# A nanobody against an acidic patch on plant SUMO

The surface this nanobody covered on its target, a plant small ubiquitin-related modifier (SUMO), consisted of a short helix and the loops around it. It was strongly acidic, with a few hydrophobic side chains set among the carboxylates. All structures and binding effects described here were computed, and none was measured experimentally.

Target sequence: MSGAAIGEEEKKSANDQSDHINLKVKSQDGNEVFFRIKRSTQLKKLMKAYCDRLSVNFNAIAFLFDDCRLKAEQTPDELEMEDGDEIDAMLHQTGGTTL

Starting nanobody, numbered sequentially rather than by an antibody scheme: EVQLVESGGGLVEAGGSLRLSCVASGLTSKRYILAWFRQVPGQEREFVSHISWLVGRTYYADSVKGRFTISRDNAKNAMYLQMNELKPDDTAVYYCAAVPIALFPSTAPEGFSFWGQGTQVTVSS

Predicted complex (target, then binder):
């Protein structure tokens, strides 16, 4: 249901209040997971955490932002993501959800 | 559909200035990279500068740093290139290009999705 922000939280620096953002990952089957990550962190970390949570292969999910497929090495900062932005998680396989 | 139309090219003496404009229409999101490239006949397109549409983050090729300034005006759907201290080596056709930020891999021209028709800049010695 929700992403855990506590275990991924980094210590706040004096002038870096905007260095973390909250992102929502939405799937077509109604699942929503929330992540709080550093703007400089590669999205691979979020993608891997999401796939692990759903017990699916890393390559089974396409992650879309602004209708474009994301790459694992991209960061929120380079994509100019804002707090509260949404990523769509699309399952590649027909009938492929693992329970 | 994204459409890009350049203007402002012309003939100018070395040491002079020129301002190029690129009017962009059909930007369906605020998250694009807009860029200027230039091309001399018989050569590949060369990166000049790019700007992010949303926050206005800029980058310049080393050959133009300190002389050229890229800017944009979201209200007018326009990007600009202010070119100062022009040299004969700056003579080229200048192109406006655009790509969604999520698809932006590098300054290579193959990474850009949409292109204008170009505007000629000629710098006389």
């Amino acid at each position: 249901m929700s992403g855990a922000a506590i275990g991924e939280e980094e210590k706040k620096s004096a002038n870096d209040q905007s260095d973390h953002i909250n992102l929502k990952v939405k799937s077509q089957d109604g699942n929503e997971v929330f992540f709080r990550i550093k703007r400089s962190t590669q999205l691979k970390k979020l993608m891997k955490a999401y796939c692990d949570r759903l017990s699916v292969n890393f390559n089974a999910i396409a992650f879309l932002f602004d209708d474009c497929r994301l790459k694992a090495e991209q960061t929120p900062d380079e994509l100019e993501m804002e707090d509260g932005d949404e990523i769509d998680a699309m399952l590649h396989q027909t009938g492929g959800t693992t329970l | 559909e994204v459409q890009l139309v350049e203007s402002g090219g012309g003939l100018v003496e070395a040491g002079g200035s020129l301002r190029l404009s690129c009017v962009a229409s059909g930007l369906t999101s605020k998250r694009y990279i807009l860029a200027w490239f230039r091309q001399v006949p018989g050569q590949e397109r060369e990166f000049v500068s790019h700007i992010s549409w949303l926050v206005g983050r800029t980058y310049y090729a080393d050959s133009v740093k300190g002389r050229f300034t890229i800017s944009r005006d979201n209200a007018k759907n326009a990007m600009y290139l202010q070119m100062n201290e022009l040299k004969p080596d700056d003579t080229a056709v200048y192109y406006c290009a655009a790509v969604p930020i999520a698809l932006f891999p590098s300054t290579a021209p193959e990474g850009f999705s949409f292109w204008g028709q170009g505007t000629q800049v000629t710098v006389s010695s």

From CDR1, S29 hydrogen-bonded to target D66, while R31 reached target F65, E80 and D85. From CDR2, S52 and V55 met target E80, and R57 held target D77. In CDR3, residues 100 to 103 lay across target C68, Q74, L79 and E80. Each step mutated the template, meaning the best binder so far, and was judged against it.

## Step 1: R57->S

Binder R57 formed a salt bridge with target D77 and hydrogen-bonded to its backbone. When introduced into this binder, R57->S impaired predicted binding. Serine only grazed target E80, and the lost bonds to D77 probably explained the cost. The template kept R57.

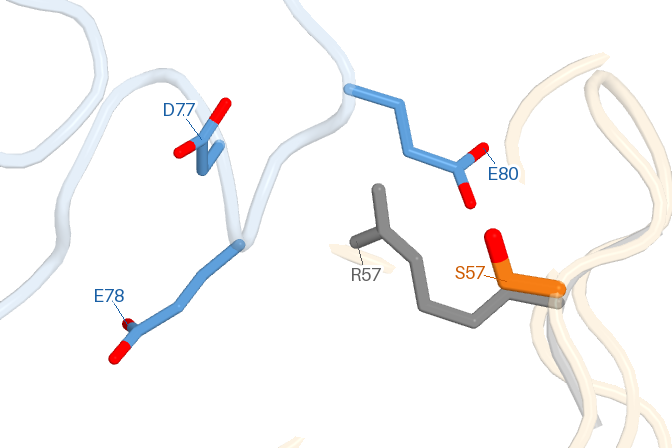
R57->S near target D77, E78 and E80, with the old side chain gray, the new one orange and target residues blue. In every panel, a dashed line is a polar contact in that particular model; some don't hold up in repeat predictions, and the text doesn't count them.

## Step 2: L103->N

In CDR3, L103 rested against target C68. With L103->N, the binder was predicted to bind much like the template, which stayed unchanged. Asparagine also rested on C68, suggesting that this contact did not require a hydrophobic side chain.

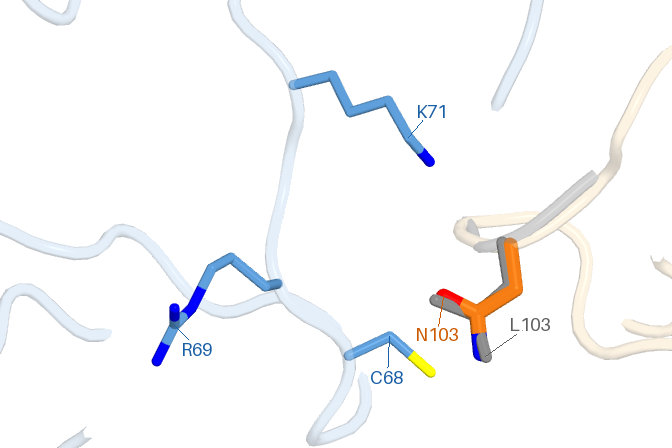
L103->N beside target C68, R69 and K71.

## Step 3: P105->S

Further along CDR3, P105 just brushed target K71. In the P105->S variant, predicted recognition of the target was better, and it became the template. Serine made no lasting contact, so the contacts did not explain the gain; removing proline may have let the loop settle more comfortably.

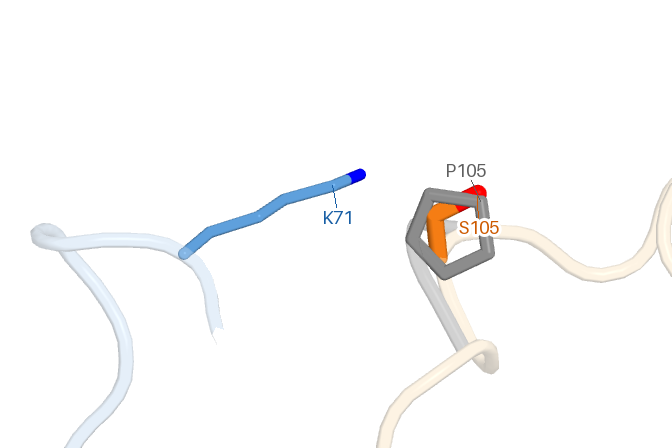
P105->S with target K71.

## Step 4: A102->D

Binder A102 sat against target C68, its backbone hydrogen-bonded to target Q74. The A102->D variant's modelled grip was far looser than before, and alanine stayed. The variant could not be placed reliably. Burying a carboxylate among hydrophobic residues on an acidic surface was probably too costly.

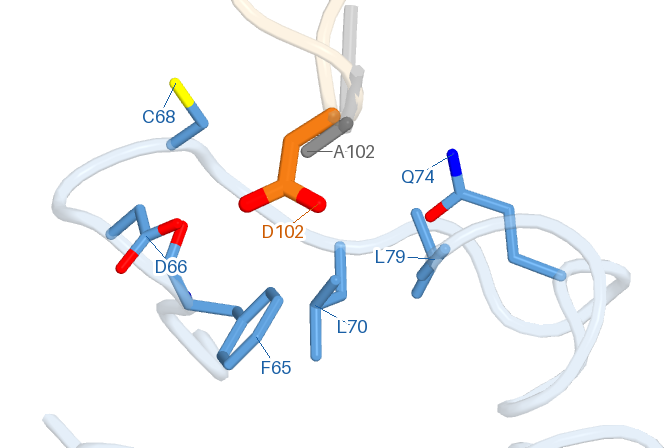
A102->D, superposed on the earlier pose, among target F65, C68, L70, Q74 and L79.

## Step 5: R57->N

In the current template, binder R57 formed its salt bridge with target E80. The R57->N variant was predicted to engage the target less strongly than the template did, and was dropped. Asparagine scarcely reached E80 and, being neutral, presumably could not replace the ion pair.

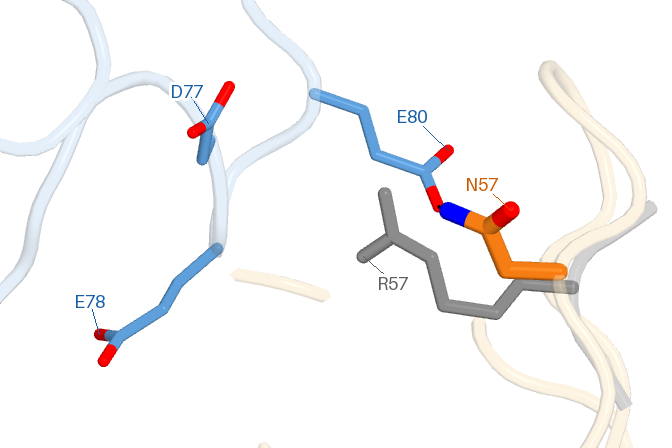
R57->N near target D77, E78 and E80.

## Step 6: R57->S

Serine again replaced R57, now with S105 present and the arginine paired with target E80. Once R57->S was introduced, the nanobody became a weaker binder in the prediction, so R57 remained. Serine held no stable contact. The substitutions here all pointed to a need for length and positive charge.

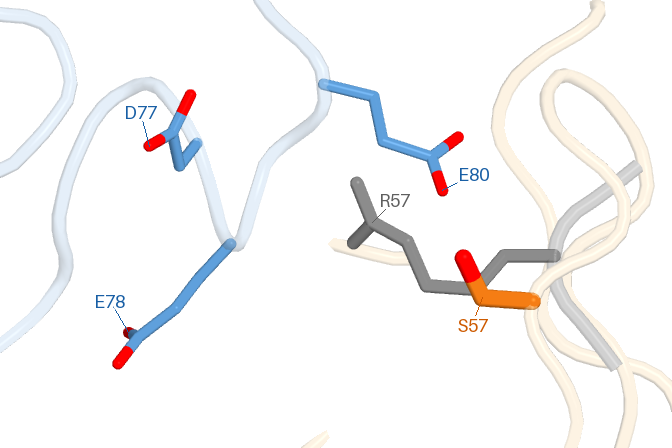
R57->S alongside target D77, E78 and E80.

## Step 7: L54->T

L54 in CDR2 made only glancing contact with target E80 and E82. Introducing L54->T impaired computed binding, and leucine was retained. Threonine had no persistent contact. So faint an interaction explained the loss poorly, though a short, beta-branched residue may have suited the loop less well.

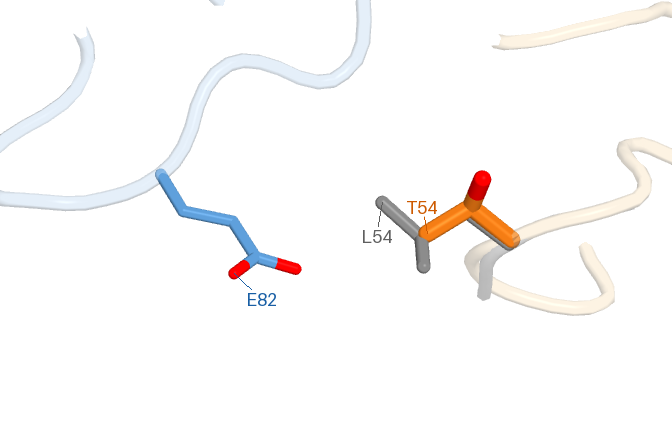
L54->T near target E82, with the old binder superposed on the new pose.

## Step 8: R31->Y

Binder R31 lay against target F65, hydrogen-bonded to the E80 backbone and formed salt bridges with E82 and D85. With R31->Y, the binder was predicted to bind far more loosely, and the mutation was discarded. No dependable binding mode emerged. Tyrosine could in principle pack against F65, but probably could not replace arginine's charged network.

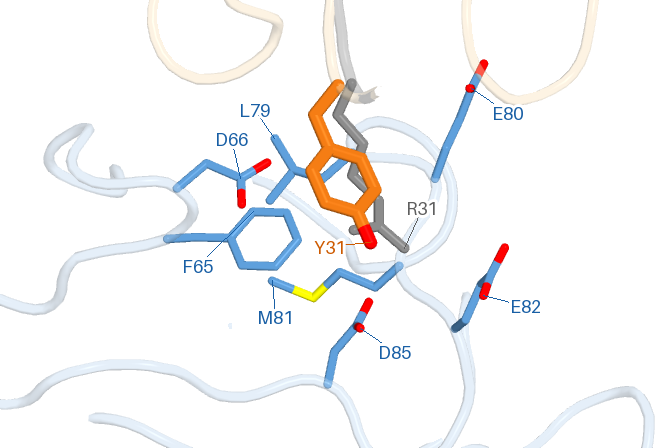
R31->Y, overlaid on the earlier pose, with target F65, E80, E82 and D85.

## Step 9: S29->E

S29 in CDR1 hydrogen-bonded to target D66. In the S29->E variant, predicted recognition was poorer, so serine stayed. Glutamate found no steady partner. Either the missing hydrogen bond or repulsion from target D66 and D67 could have been responsible.

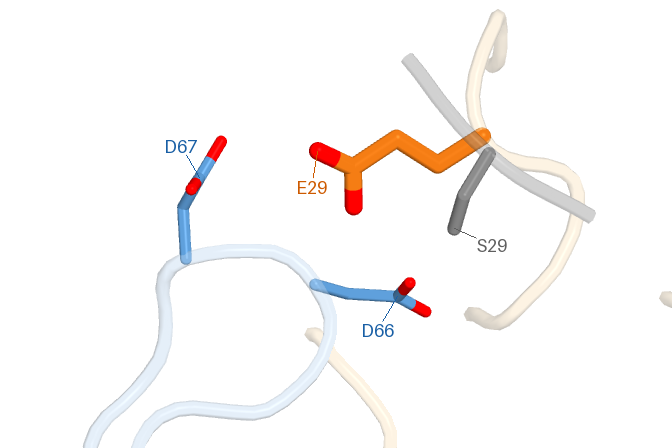
S29->E beside target D66 and D67.

## Step 10: P100->E

P100 in CDR3 leaned on target C68. The P100->E variant's predicted grip was much looser than before, and the template kept proline. The variant's position on the target was uncertain. The mutation removed a backbone constraint and added negative charge near an acidic surface, and either might have hurt.

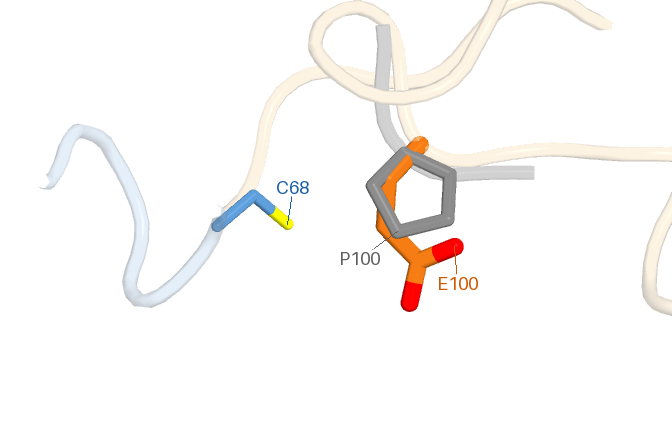
P100->E with target C68.

## Step 11: V55->R

V55 in CDR2 packed against target E80. The V55->R variant was predicted to engage the target more strongly than the template did, and replaced it. R55 kept that packing and added salt bridges to target D77 and E82, a hydrogen bond from its own backbone to E80, and another to the backbone of M81. These apparently outweighed the nearby positive charge of target R39.

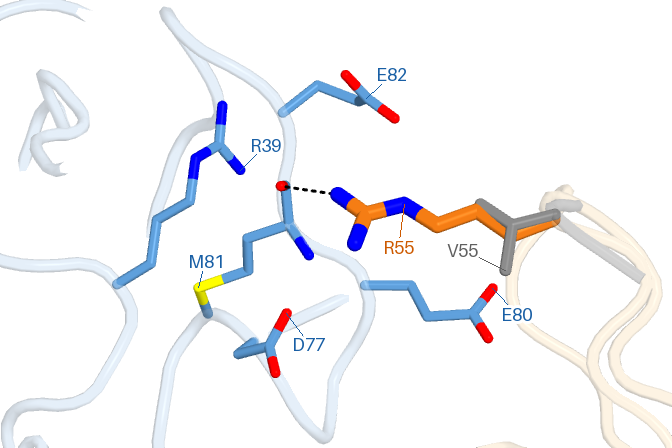
V55->R among target R39, D77, E80, M81 and E82.

## Step 12: R55->T

Threonine then replaced the new arginine, which had linked target D77, E80, M81 and E82. Once R55->T was introduced, the nanobody became a far weaker binder by prediction, and R55 was kept. There was no trustworthy complex to inspect. Like valine, threonine is short and uncharged, and it may also have packed less well than valine had.

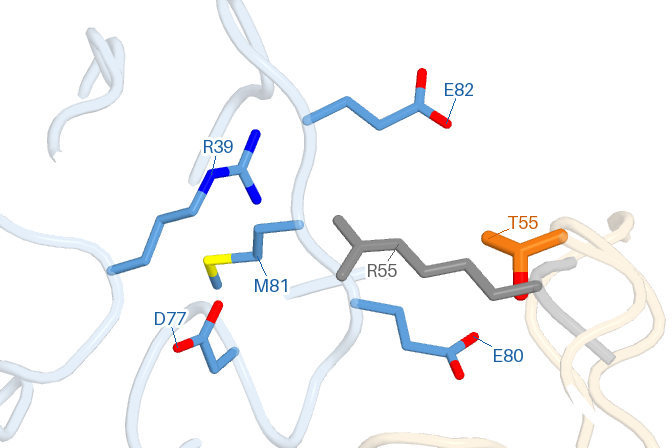
R55->T with target R39, D77, E80, M81 and E82.

## Step 13: I101->Y

I101 in CDR3 nestled against target L79 and E80. When introduced into this binder, I101->Y severely impaired predicted binding and was not carried forward. The variant had no well-defined placement. The aromatic ring was plausibly too bulky for the space isoleucine filled.

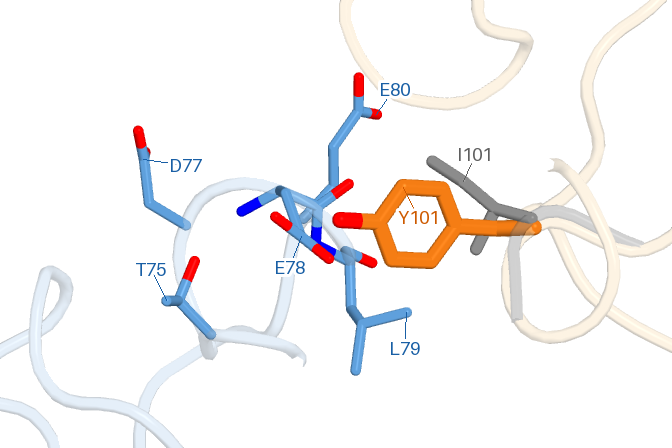
I101->Y, superposed on the earlier pose, near target T75, D77, E78, L79 and E80.

## Step 14: S29->N

Binder S29 now both packed against target D66 and hydrogen-bonded to it. With S29->N, the binder was expected to bind about as well as the template, which kept serine. Asparagine made no sustained contact, so the hydrogen bond looked dispensable. That left charge as the likelier cause of glutamate's earlier penalty.

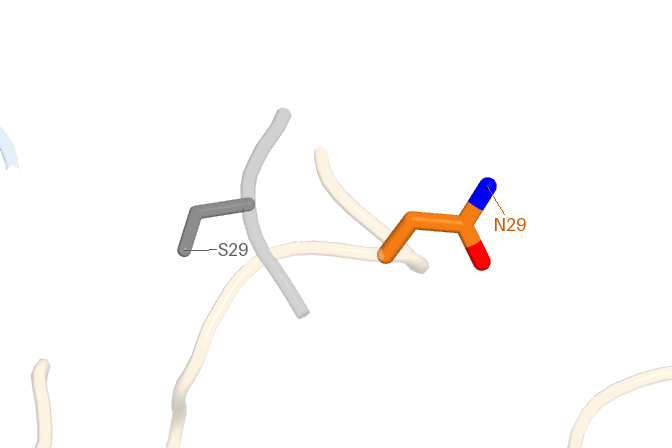
S29->N, with the old binder overlaid on the new pose and no target residue close enough to draw.

## Step 15: A102->L

Binder A102 still touched target C68 and bonded through its backbone to Q74. In the A102->L variant, modelled recognition was far poorer, and the template stood. Leucine kept the Q74 bond and contacted target F65, C68, L70 and L79. However, binder P100 came off target C68, and binder L54 lost the packing it had by then made on target E82. Leucine seemingly overfilled the site and displaced other parts of the interface.

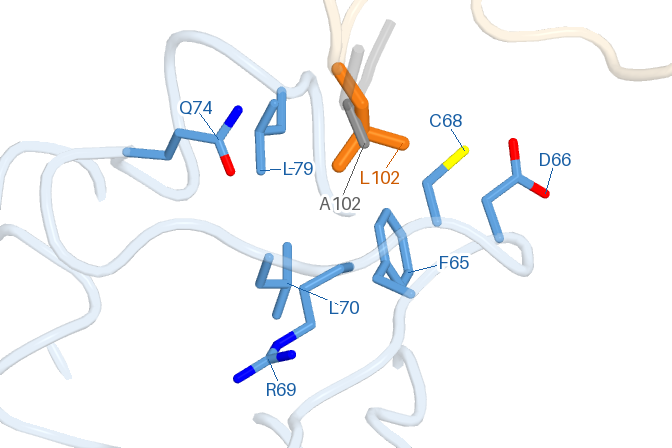
A102->L among target F65, C68, L70, Q74 and L79.

## Step 16: A102->V

The same alanine, with its contacts to target C68 and Q74, was next changed to valine. The A102->V variant's predicted grip was tighter than before, making it the template. Valine preserved both contacts and added packing against target F65 and L70. It appeared to fill a hydrophobic hollow better than alanine, without leucine's bulk or aspartate's charge.

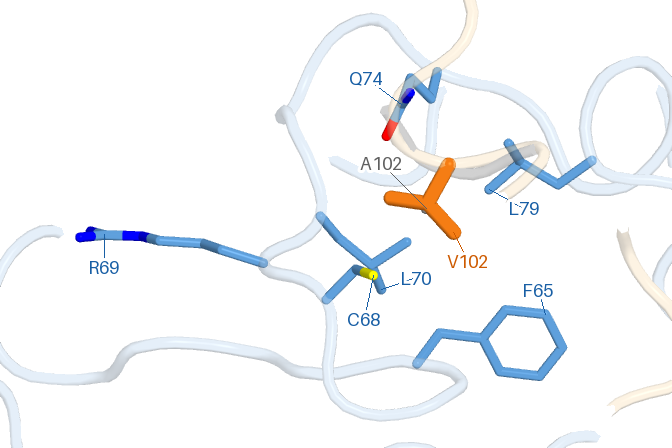
A102->V among target F65, C68, L70, Q74 and L79.

## Step 17: L54->K

Binder L54 lay against target E82. The L54->K variant was predicted to engage the target about as strongly as the template did, and was not adopted. Lysine packed against E82 without forming a salt bridge. Meanwhile, target D66 lost its hydrogen bond with binder S29 and gained one with the R31 backbone. Taken with the threonine result, this suggested that reach mattered more than charge at position 54.

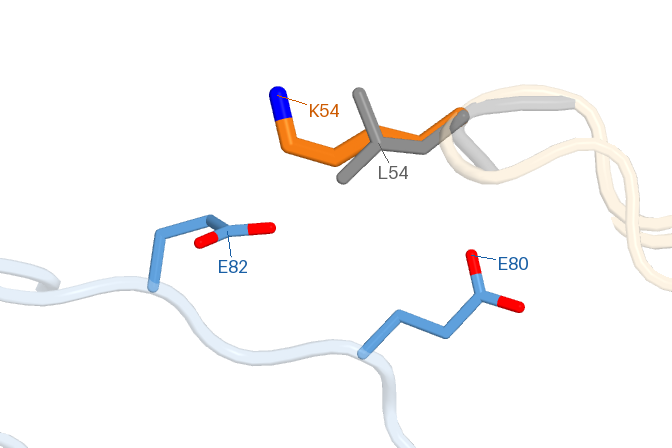
L54->K beside target E80 and E82.

## Step 18: I101->Y

I101, still resting on target L79 and E80, was again changed to tyrosine, now next to V102. Once I101->Y was introduced, the nanobody became a much weaker binder in the model, and isoleucine stayed. Again no reliable complex formed, consistent with a space too tight for the ring whichever neighbour was present.

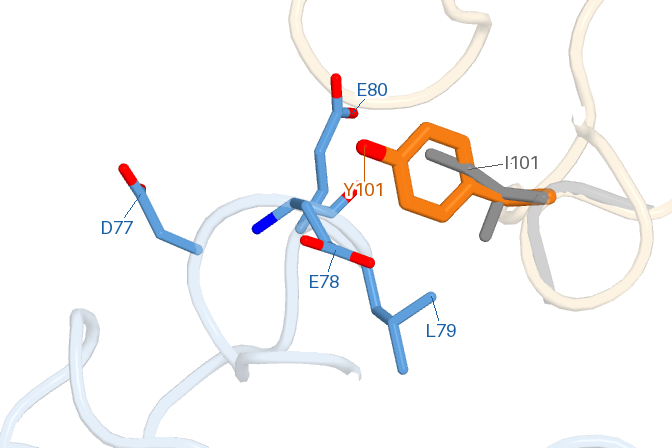
I101->Y, overlaid on the earlier pose, with target D77, E78, L79 and E80.

## The final design: P105->S + V55->R + A102->V

The best design overall was: EVQLVESGGGLVEAGGSLRLSCVASGLTSKRYILAWFRQVPGQEREFVSHISWLRGRTYYADSVKGRFTISRDNAKNAMYLQMNELKPDDTAVYYCAAVPIVLFSSTAPEGFSFWGQGTQVTVSS

Its predicted binding was far better than that of the starting nanobody, and its interface was modelled with confidence. Binder R55 retained its contacts with target E80 and M81, although its salt bridges no longer appeared. Binder R57 and P100 also lacked steady contacts in this model, despite their earlier sensitivity to mutation.

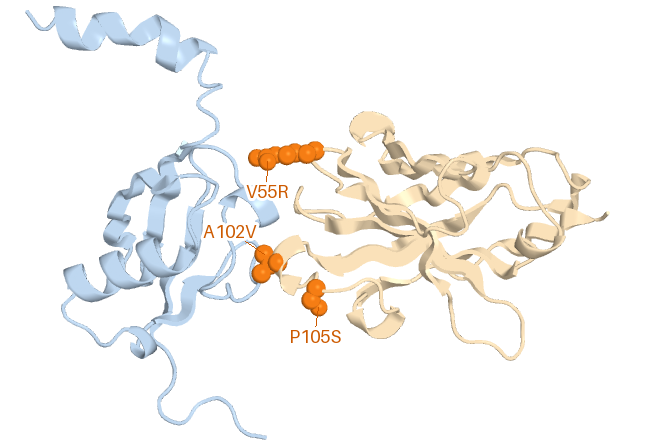
The final complex, with the target pale blue, the binder pale orange and the side chains from P105->S + V55->R + A102->V as orange spheres.

## What this target wants from a binder

The predictions favored a closely fitted hydrophobic centre flanked by arginines. In CDR3, that meant isoleucine at 101 against target L79 and E80, and valine at 102 against target F65, C68 and L70, with its backbone bonded to Q74. Proline was preferred to glutamate at 100, and serine to proline at 105, possibly through loop shape.

Around that centre, the models favored arginine at binder positions 31, 55 and 57, probably because it can reach both carboxylates and backbone carbonyls along target D77 to D85. Binder S52 also hydrogen-bonded to target E80 but was never varied. Positions 29 and 103 tolerated asparagine, and 54 accepted leucine or lysine.

The predictions argued against acidic residues at binder positions 29, 100 and 102, against short side chains at 54, 55 and 57, and against tyrosine at 31. They also disfavored excess bulk in the centre, whether tyrosine at 101 or leucine at 102, where a side chain could touch more of the target and still give a much poorer design.